# Mutating an antibody Fv against a Helicobacter rhodanese domain-containing protein

The target, a rhodanese domain-containing protein from an unclassified Helicobacter: MNKNTSPRAVNPKDLKKMIDNCILIDVRNKGYFLIDHLKDSINVESAKRIGYIAQENKDKKILLYCHSGTTAKNISDELANSGIDNVYYVNGSFSEIVKADVEIIYYNQEK

The starting Fv, numbered sequentially along each chain: VH: QVQLQQSGPELEKPGASVKISCKASGYTFTGFIMNWVKQSHGKSLEWIGLIIIRFDYASYNQKFRGKATLTVDKSSSTAYMDLLSLTSEDSAVYFCARFNTRTLEFDYWGSGTPVTVSS VL: DIELTQSPAIMSASPGEKVTMTCSASSSVYYLHWYQQKSGTSPKRWIYDTSKLDSGVPGRFSGSGSGNSYSLTISSVEAEDDATYYCQQTYGFPWTFGSGTKVEIK

Every structure and outcome here comes from computational prediction, and no binding was measured.

## H:F55→L and L:F93→L

H: and L: mark the binder's heavy and light chains, and target residues have no prefix. H:F55 in CDR-H2 packs against L34 and Y107, while L:F93 in CDR-L3 lies against N29, G31 and Y32. Can leucine stand in for both rings?

The modelled interface deteriorates, leaving no reliable pose. Leucine is hydrophobic but lacks a broad, flat face, which may matter at either site. The starting Fv remains the working design.

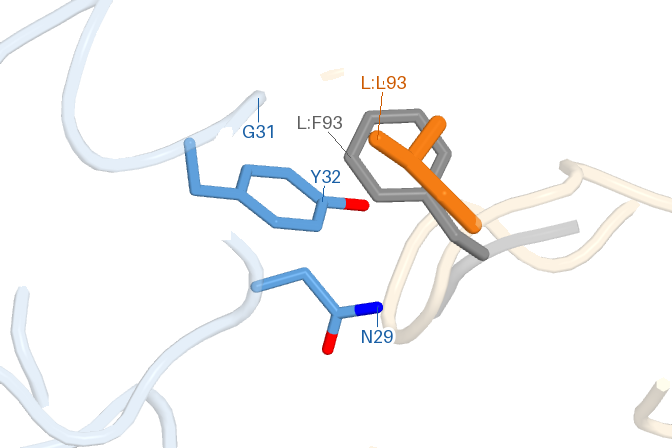
L:F93→L beside N29, G31 and Y32, with the old side chain gray, the new one orange and target residues blue. Here and below, any dashes link polar atoms that lie close in one sampled model; the text follows the consensus of the predictions, so the two can differ.

## L:Y30→S and L:F93→L

L:Y30 in CDR-L1 rests on S68 and S93. What happens if it shrinks to serine while L:F93, over N29, G31 and Y32, becomes leucine?

Again the modelled interface deteriorates, and the binder's placement becomes uncertain. Both mutations remove aromatic surface, but their effects cannot be separated here.

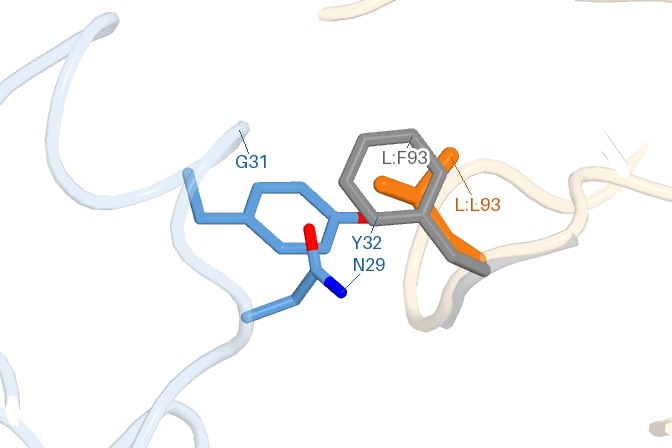
L:F93→L near N29, G31 and Y32, overlaid on the earlier pose.

## L:F93→L

How does leucine fare against N29, G31 and Y32 as the only mutation?

It is enough to make the modelled interface deteriorate, with no dependable pose, so it could account for both previous results. G31 has no side chain, and a flat ring probably covers this stretch of helix better than a branched group can.

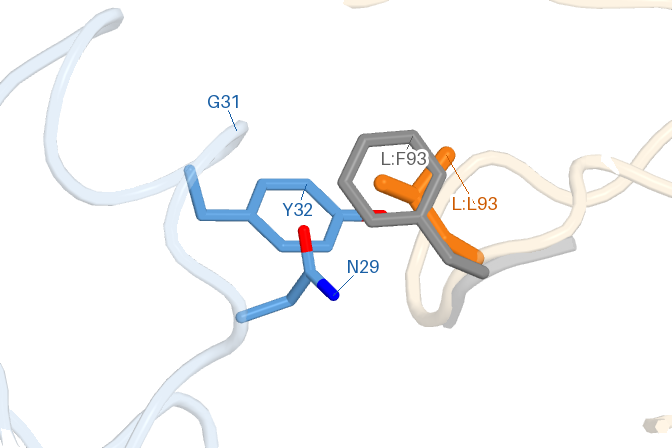
L:F93→L alone, overlaid on the earlier pose beside N29, G31 and Y32.

## L:Y91→T

L:Y91 in CDR-L3 hydrogen-bonds to Y32 and H67 through its backbone, packs on H67 and also bonds to S68. Will a smaller hydroxyl-bearing residue serve?

The modelled interface deteriorates and the variant finds no convincing pose. Threonine may be too short to keep the side-chain contacts that this design makes.

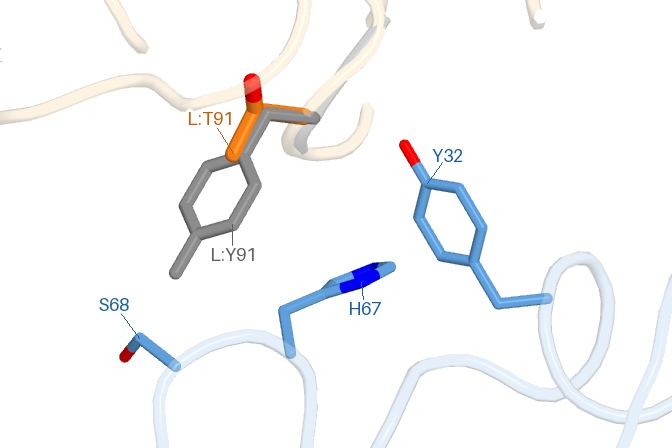
L:Y91→T near Y32, H67 and S68, overlaid on the earlier pose.

## H:T30→N and H:S59→D

H:T30 in CDR-H1 makes a backbone hydrogen bond to Y107, and H:S59 in CDR-H2 has no consistent contact. What do asparagine and aspartate change?

The modelled interface holds about level, so neither is kept. H:N30 makes the same bond, as expected of a main-chain interaction, and H:D59 only grazes N29.

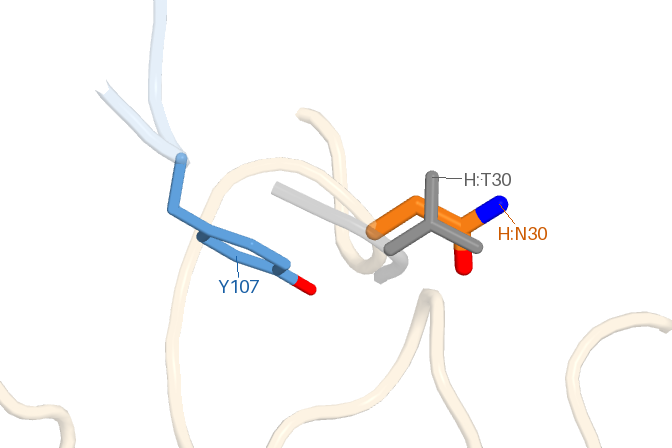
H:T30→N beside Y107.

## H:I33→F and H:R102→I

H:I33 in CDR-H1 packs on I35 and Y107. H:R102 in CDR-H3 leans on Y106, close to the similarly charged K111. What comes of adding a ring and removing that charge?

The modelled interface deteriorates, and no clear pose emerges. Any relief from repulsion may be outweighed by lost packing on Y106 or by crowding around H:F33.

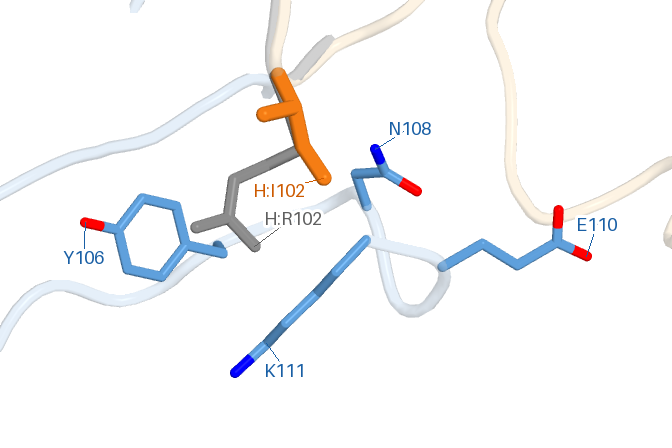
H:R102→I near Y106, N108, E110 and K111, overlaid on the earlier pose.

## L:Y30→E and L:F93→Y

Glutamate replaces the ring touching S68 and S93, and the ring against N29, G31 and Y32 gains a hydroxyl. How does the target take these more polar groups?

With this pair the modelled interface deteriorates, and the pose is unresolved. Burying either group could be costly, but neither is tested alone.

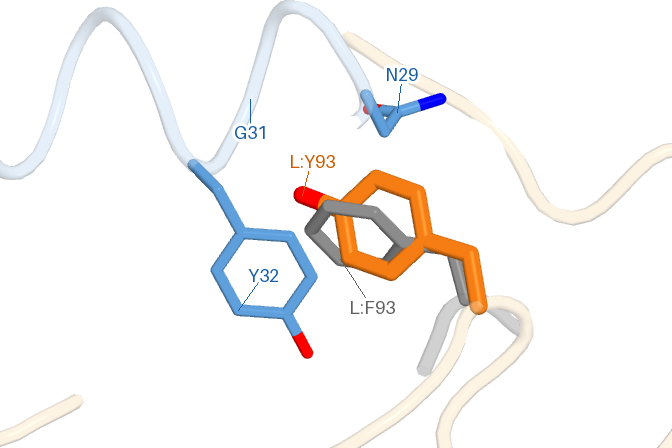
L:F93→Y near N29, G31 and Y32, overlaid on the earlier pose.

## H:I52→F

H:I52 in CDR-H2 touches L34 and Y107. Is there room for phenylalanine?

The modelled interface improves greatly, and this variant becomes the working design. H:F52 keeps those contacts and also reaches G31 and I35, apparently filling a hydrophobic space between the helix and Y107. The gain comes even though H:I33 leaves I35, L:Y30 leaves S93, and L:Y91 loses its bond to S68.

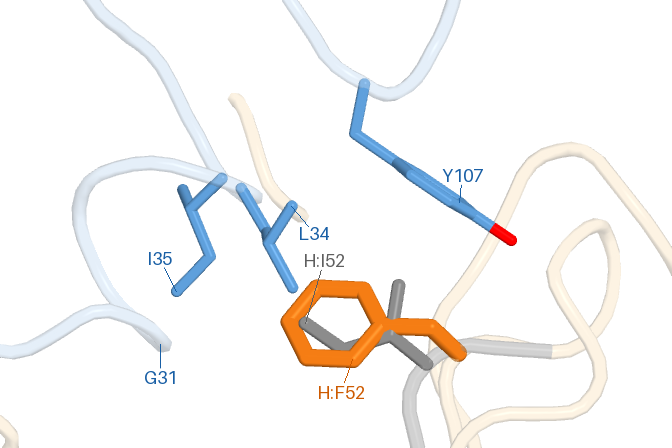
H:I52→F among G31, L34, I35 and Y107.

## H:T101→W and L:F93→L

H:T101 in CDR-H3 packs on I35 and Y107. What if it grows to tryptophan while leucine replaces L:F93 against N29, G31 and Y32?

The modelled interface deteriorates sharply, without a trustworthy pose. Tryptophan may be too bulky, but the leucine has already proved harmful alone, so the blame is uncertain.

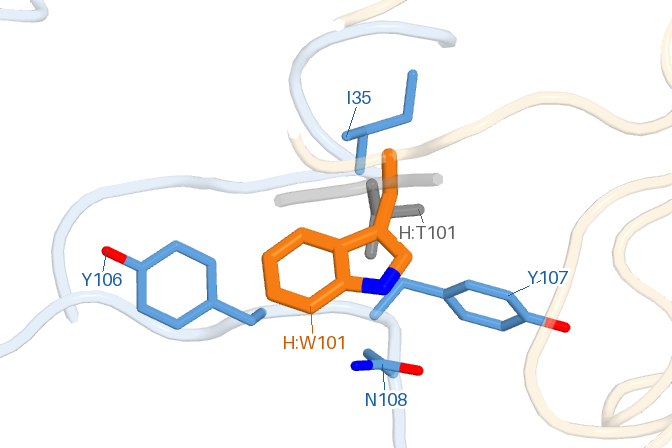
H:T101→W near I35, Y106, Y107 and N108.

## H:R54→K and L:F93→G

H:R54 in CDR-H2 packs on Y107 and hydrogen-bonds with it, including to its backbone. What follows when it becomes lysine and L:F93 gives up its side chain over N29, G31 and Y32?

The result is a steep deterioration of the modelled interface, and no settled pose. Glycine removes the ring entirely, while lysine keeps the charge but lacks arginine's flat, multi-donor tip. Either could contribute.

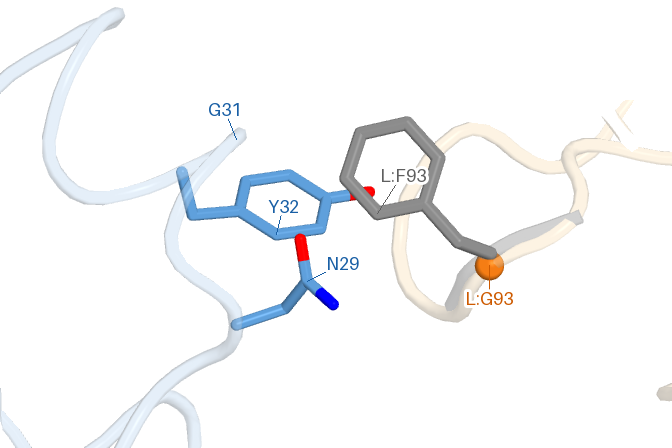
L:F93→G near N29, G31 and Y32, overlaid on the earlier pose.

## H:I33→F and H:F99→I

In the working design, H:I33 touches Y107 and H:F99 in CDR-H3 touches I35. Can they trade side chains?

The modelled interface is essentially unchanged, and the swap is not kept. H:F33 reaches both I35 and Y107, while H:I99 loses contact. H:L104 now packs on I35, and H:T101 moves from I35 and Y107 to N108. The hydrophobic cover seems simply to be redistributed.

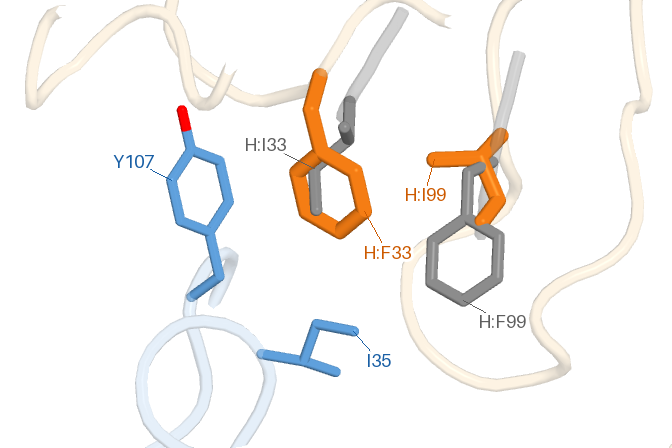
H:I33→F and H:F99→I beside I35 and Y107.

## L:Y91→I

L:Y91 now packs on H67 and makes backbone bonds to Y32 and H67. How does isoleucine do here?

The modelled interface stays much the same, and the tyrosine is retained. The backbone bonds survive, and L:Y30 picks up packing on H67 and a bond to S68. That compensation may explain the contrast with threonine, though the surrounding design also differs.

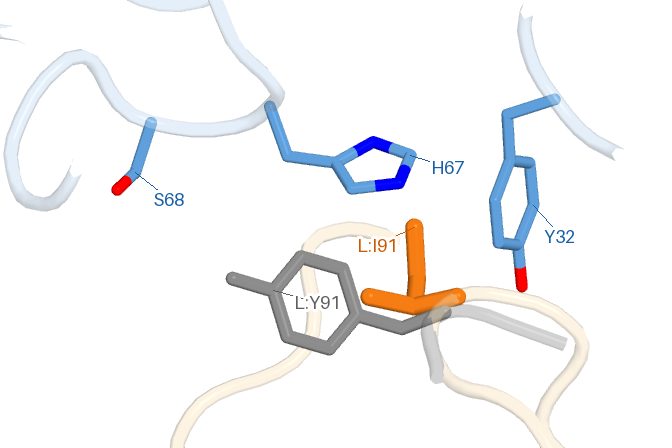
L:Y91→I near Y32, H67 and S68.

## L:G92→A

L:G92 in CDR-L3 only brushes Y32. Does an added methyl group matter?

It makes no real difference to the modelled interface and is not adopted. Alanine touches Y32 just as lightly, although L:Y31 gains packing on H67. The methyl seems to fit without filling anything useful.

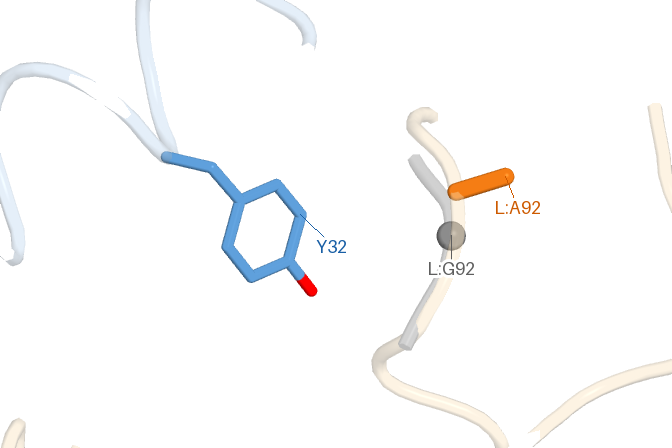
L:G92→A beside Y32.

## H:G31→S

H:G31 in CDR-H1 makes glancing contact with Y107 and N108. What does serine bring?

The modelled interface scarcely shifts, so glycine stays. Serine also skims E110 but forms no hydrogen bond, and L:Y30 regains S93. This position is probably too peripheral for a small addition to count.

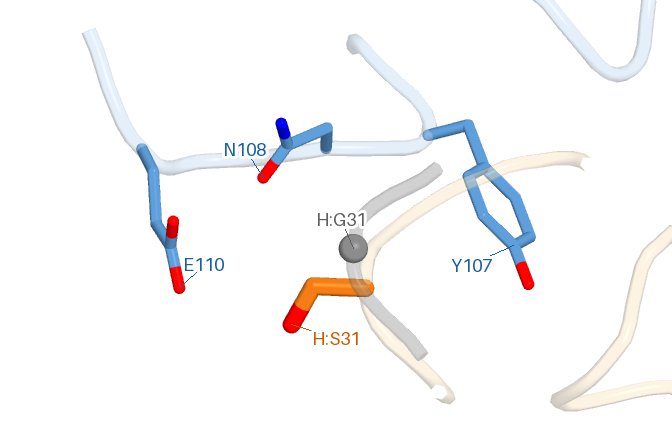
H:G31→S near Y107, N108 and E110.

## H:L104→M and L:W95→Y

H:L104 in CDR-H3 just reaches I35. L:W95 in CDR-L3 packs on Y32 and I35 and hydrogen-bonds to Y32. What happens with a longer chain at the first site and a smaller ring at the second?

The modelled interface improves, and both mutations join the working design. H:M104 packs on I35, while L:Y95 merely grazes it. H:N100 and H:T101 gain hydrogen bonds to N108, whereas L:T90 and L:Y91 lose their backbone bonds to Y32 and L:F93 leaves N29. The binder appears to shift its hold toward CDR-H3, though neither mutation can be credited alone.

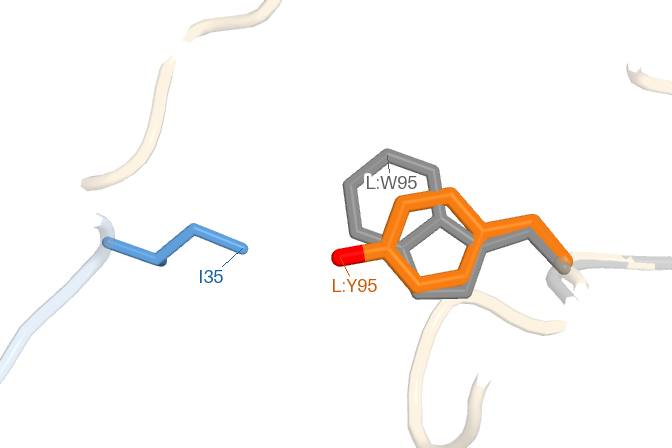
L:W95→Y near I35, with the old binder overlaid on the new pose.

## H:T28→D and H:I53→P

H:T28 in CDR-H1 lightly touches E110, and H:I53 in CDR-H2 makes a backbone bond to Y107. How do aspartate and proline, which has no backbone NH, fare?

The modelled interface improves, and the pair is carried forward. H:D28 has no stable contact and H:P53 only brushes Y107. Elsewhere, H:T101 gains a bond to the Y107 backbone and L:Y30 leaves S93. The mutated residues' own contacts do not explain the gain, though proline might stiffen CDR-H2 in a useful shape.

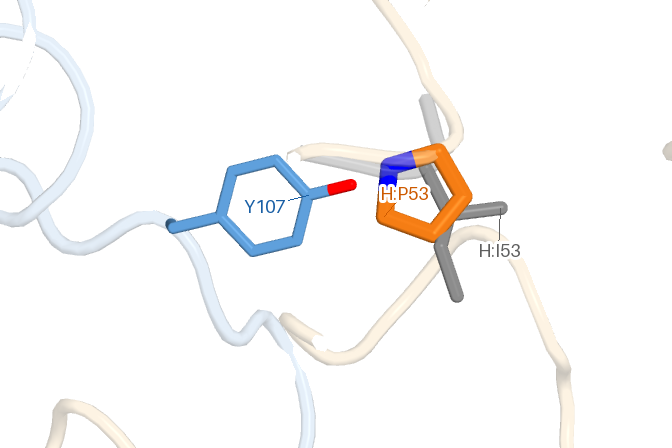
H:I53→P beside Y107.

## H:F32→W

H:F32 in CDR-H1 packs on N108. What does a larger ring with a hydrogen-bond donor do?

The modelled interface remains about level, and the working design stands. H:W32 keeps N108 and both packs on and bonds to E110, while H:I33 regains I35. The extra contacts bring no clear benefit, perhaps because a bond near the target's terminus competes with water.

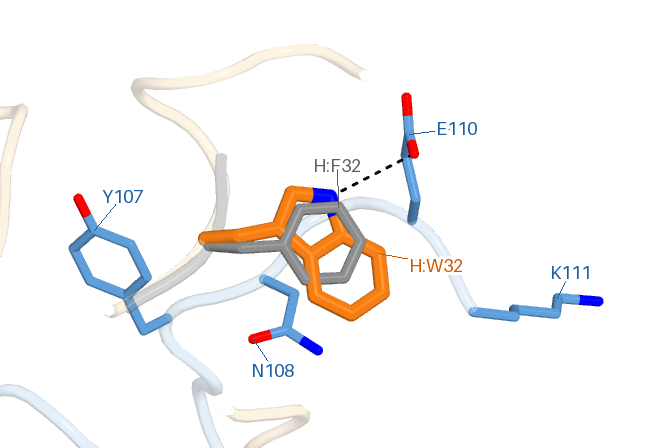
H:F32→W near Y107, N108, E110 and K111.

## The resulting design

The best design carries H:T28→D, H:I52→F, H:I53→P, H:L104→M and L:W95→Y. Its modelled interface is greatly improved over the start and is predicted with confidence.

Its sequences: VH: QVQLQQSGPELEKPGASVKISCKASGYDFTGFIMNWVKQSHGKSLEWIGLIFPRFDYASYNQKFRGKATLTVDKSSSTAYMDLLSLTSEDSAVYFCARFNTRTMEFDYWGSGTPVTVSS VL: DIELTQSPAIMSASPGEKVTMTCSASSSVYYLHWYQQKSGTSPKRWIYDTSKLDSGVPGRFSGSGSGNSYSLTISSVEAEDDATYYCQQTYGFPYTFGSGTKVEIK

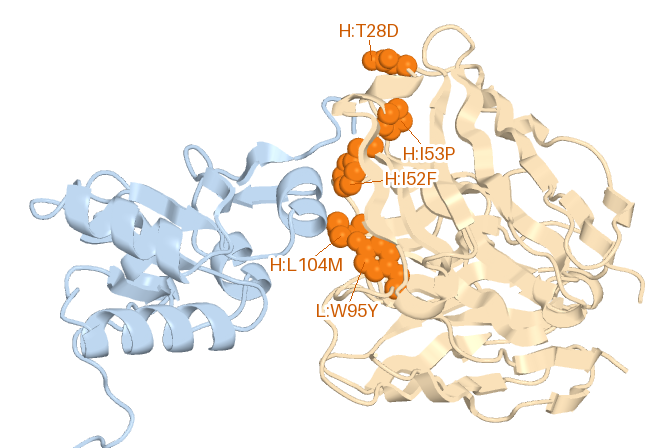
The whole final complex, with the target pale blue, the binder pale orange and side chains that differ from the start as orange spheres.

## What this target wants from a binder

The predictions favor aromatic and hydrophobic cover over the helical stretch at G31, Y32, L34 and I35, extending onto Y107. The clearest cases are phenylalanine at H:52, which spans the helix and Y107, and phenylalanine at L:93, against G31 and Y32. H:F55 and H:Y57 cover L34, while H:F99 and H:M104 cover I35.

Along the loop at Y107 and N108, the predictions favor hydrogen-bonding partners, supplied by H:R54, H:N100, H:T101 and the H:T30 backbone. H:R102 packs on Y106 and bonds to the N108 backbone, so a nearby like charge is not sufficient reason to remove it.

The firmest warning is against losing the L:F93 ring. Threonine at L:91 is also disfavored, at least in the starting design, while tryptophan at H:101 and lysine at H:54 are suspect only as parts of pairs. Added contacts at the rim, around E110, bring little predicted gain.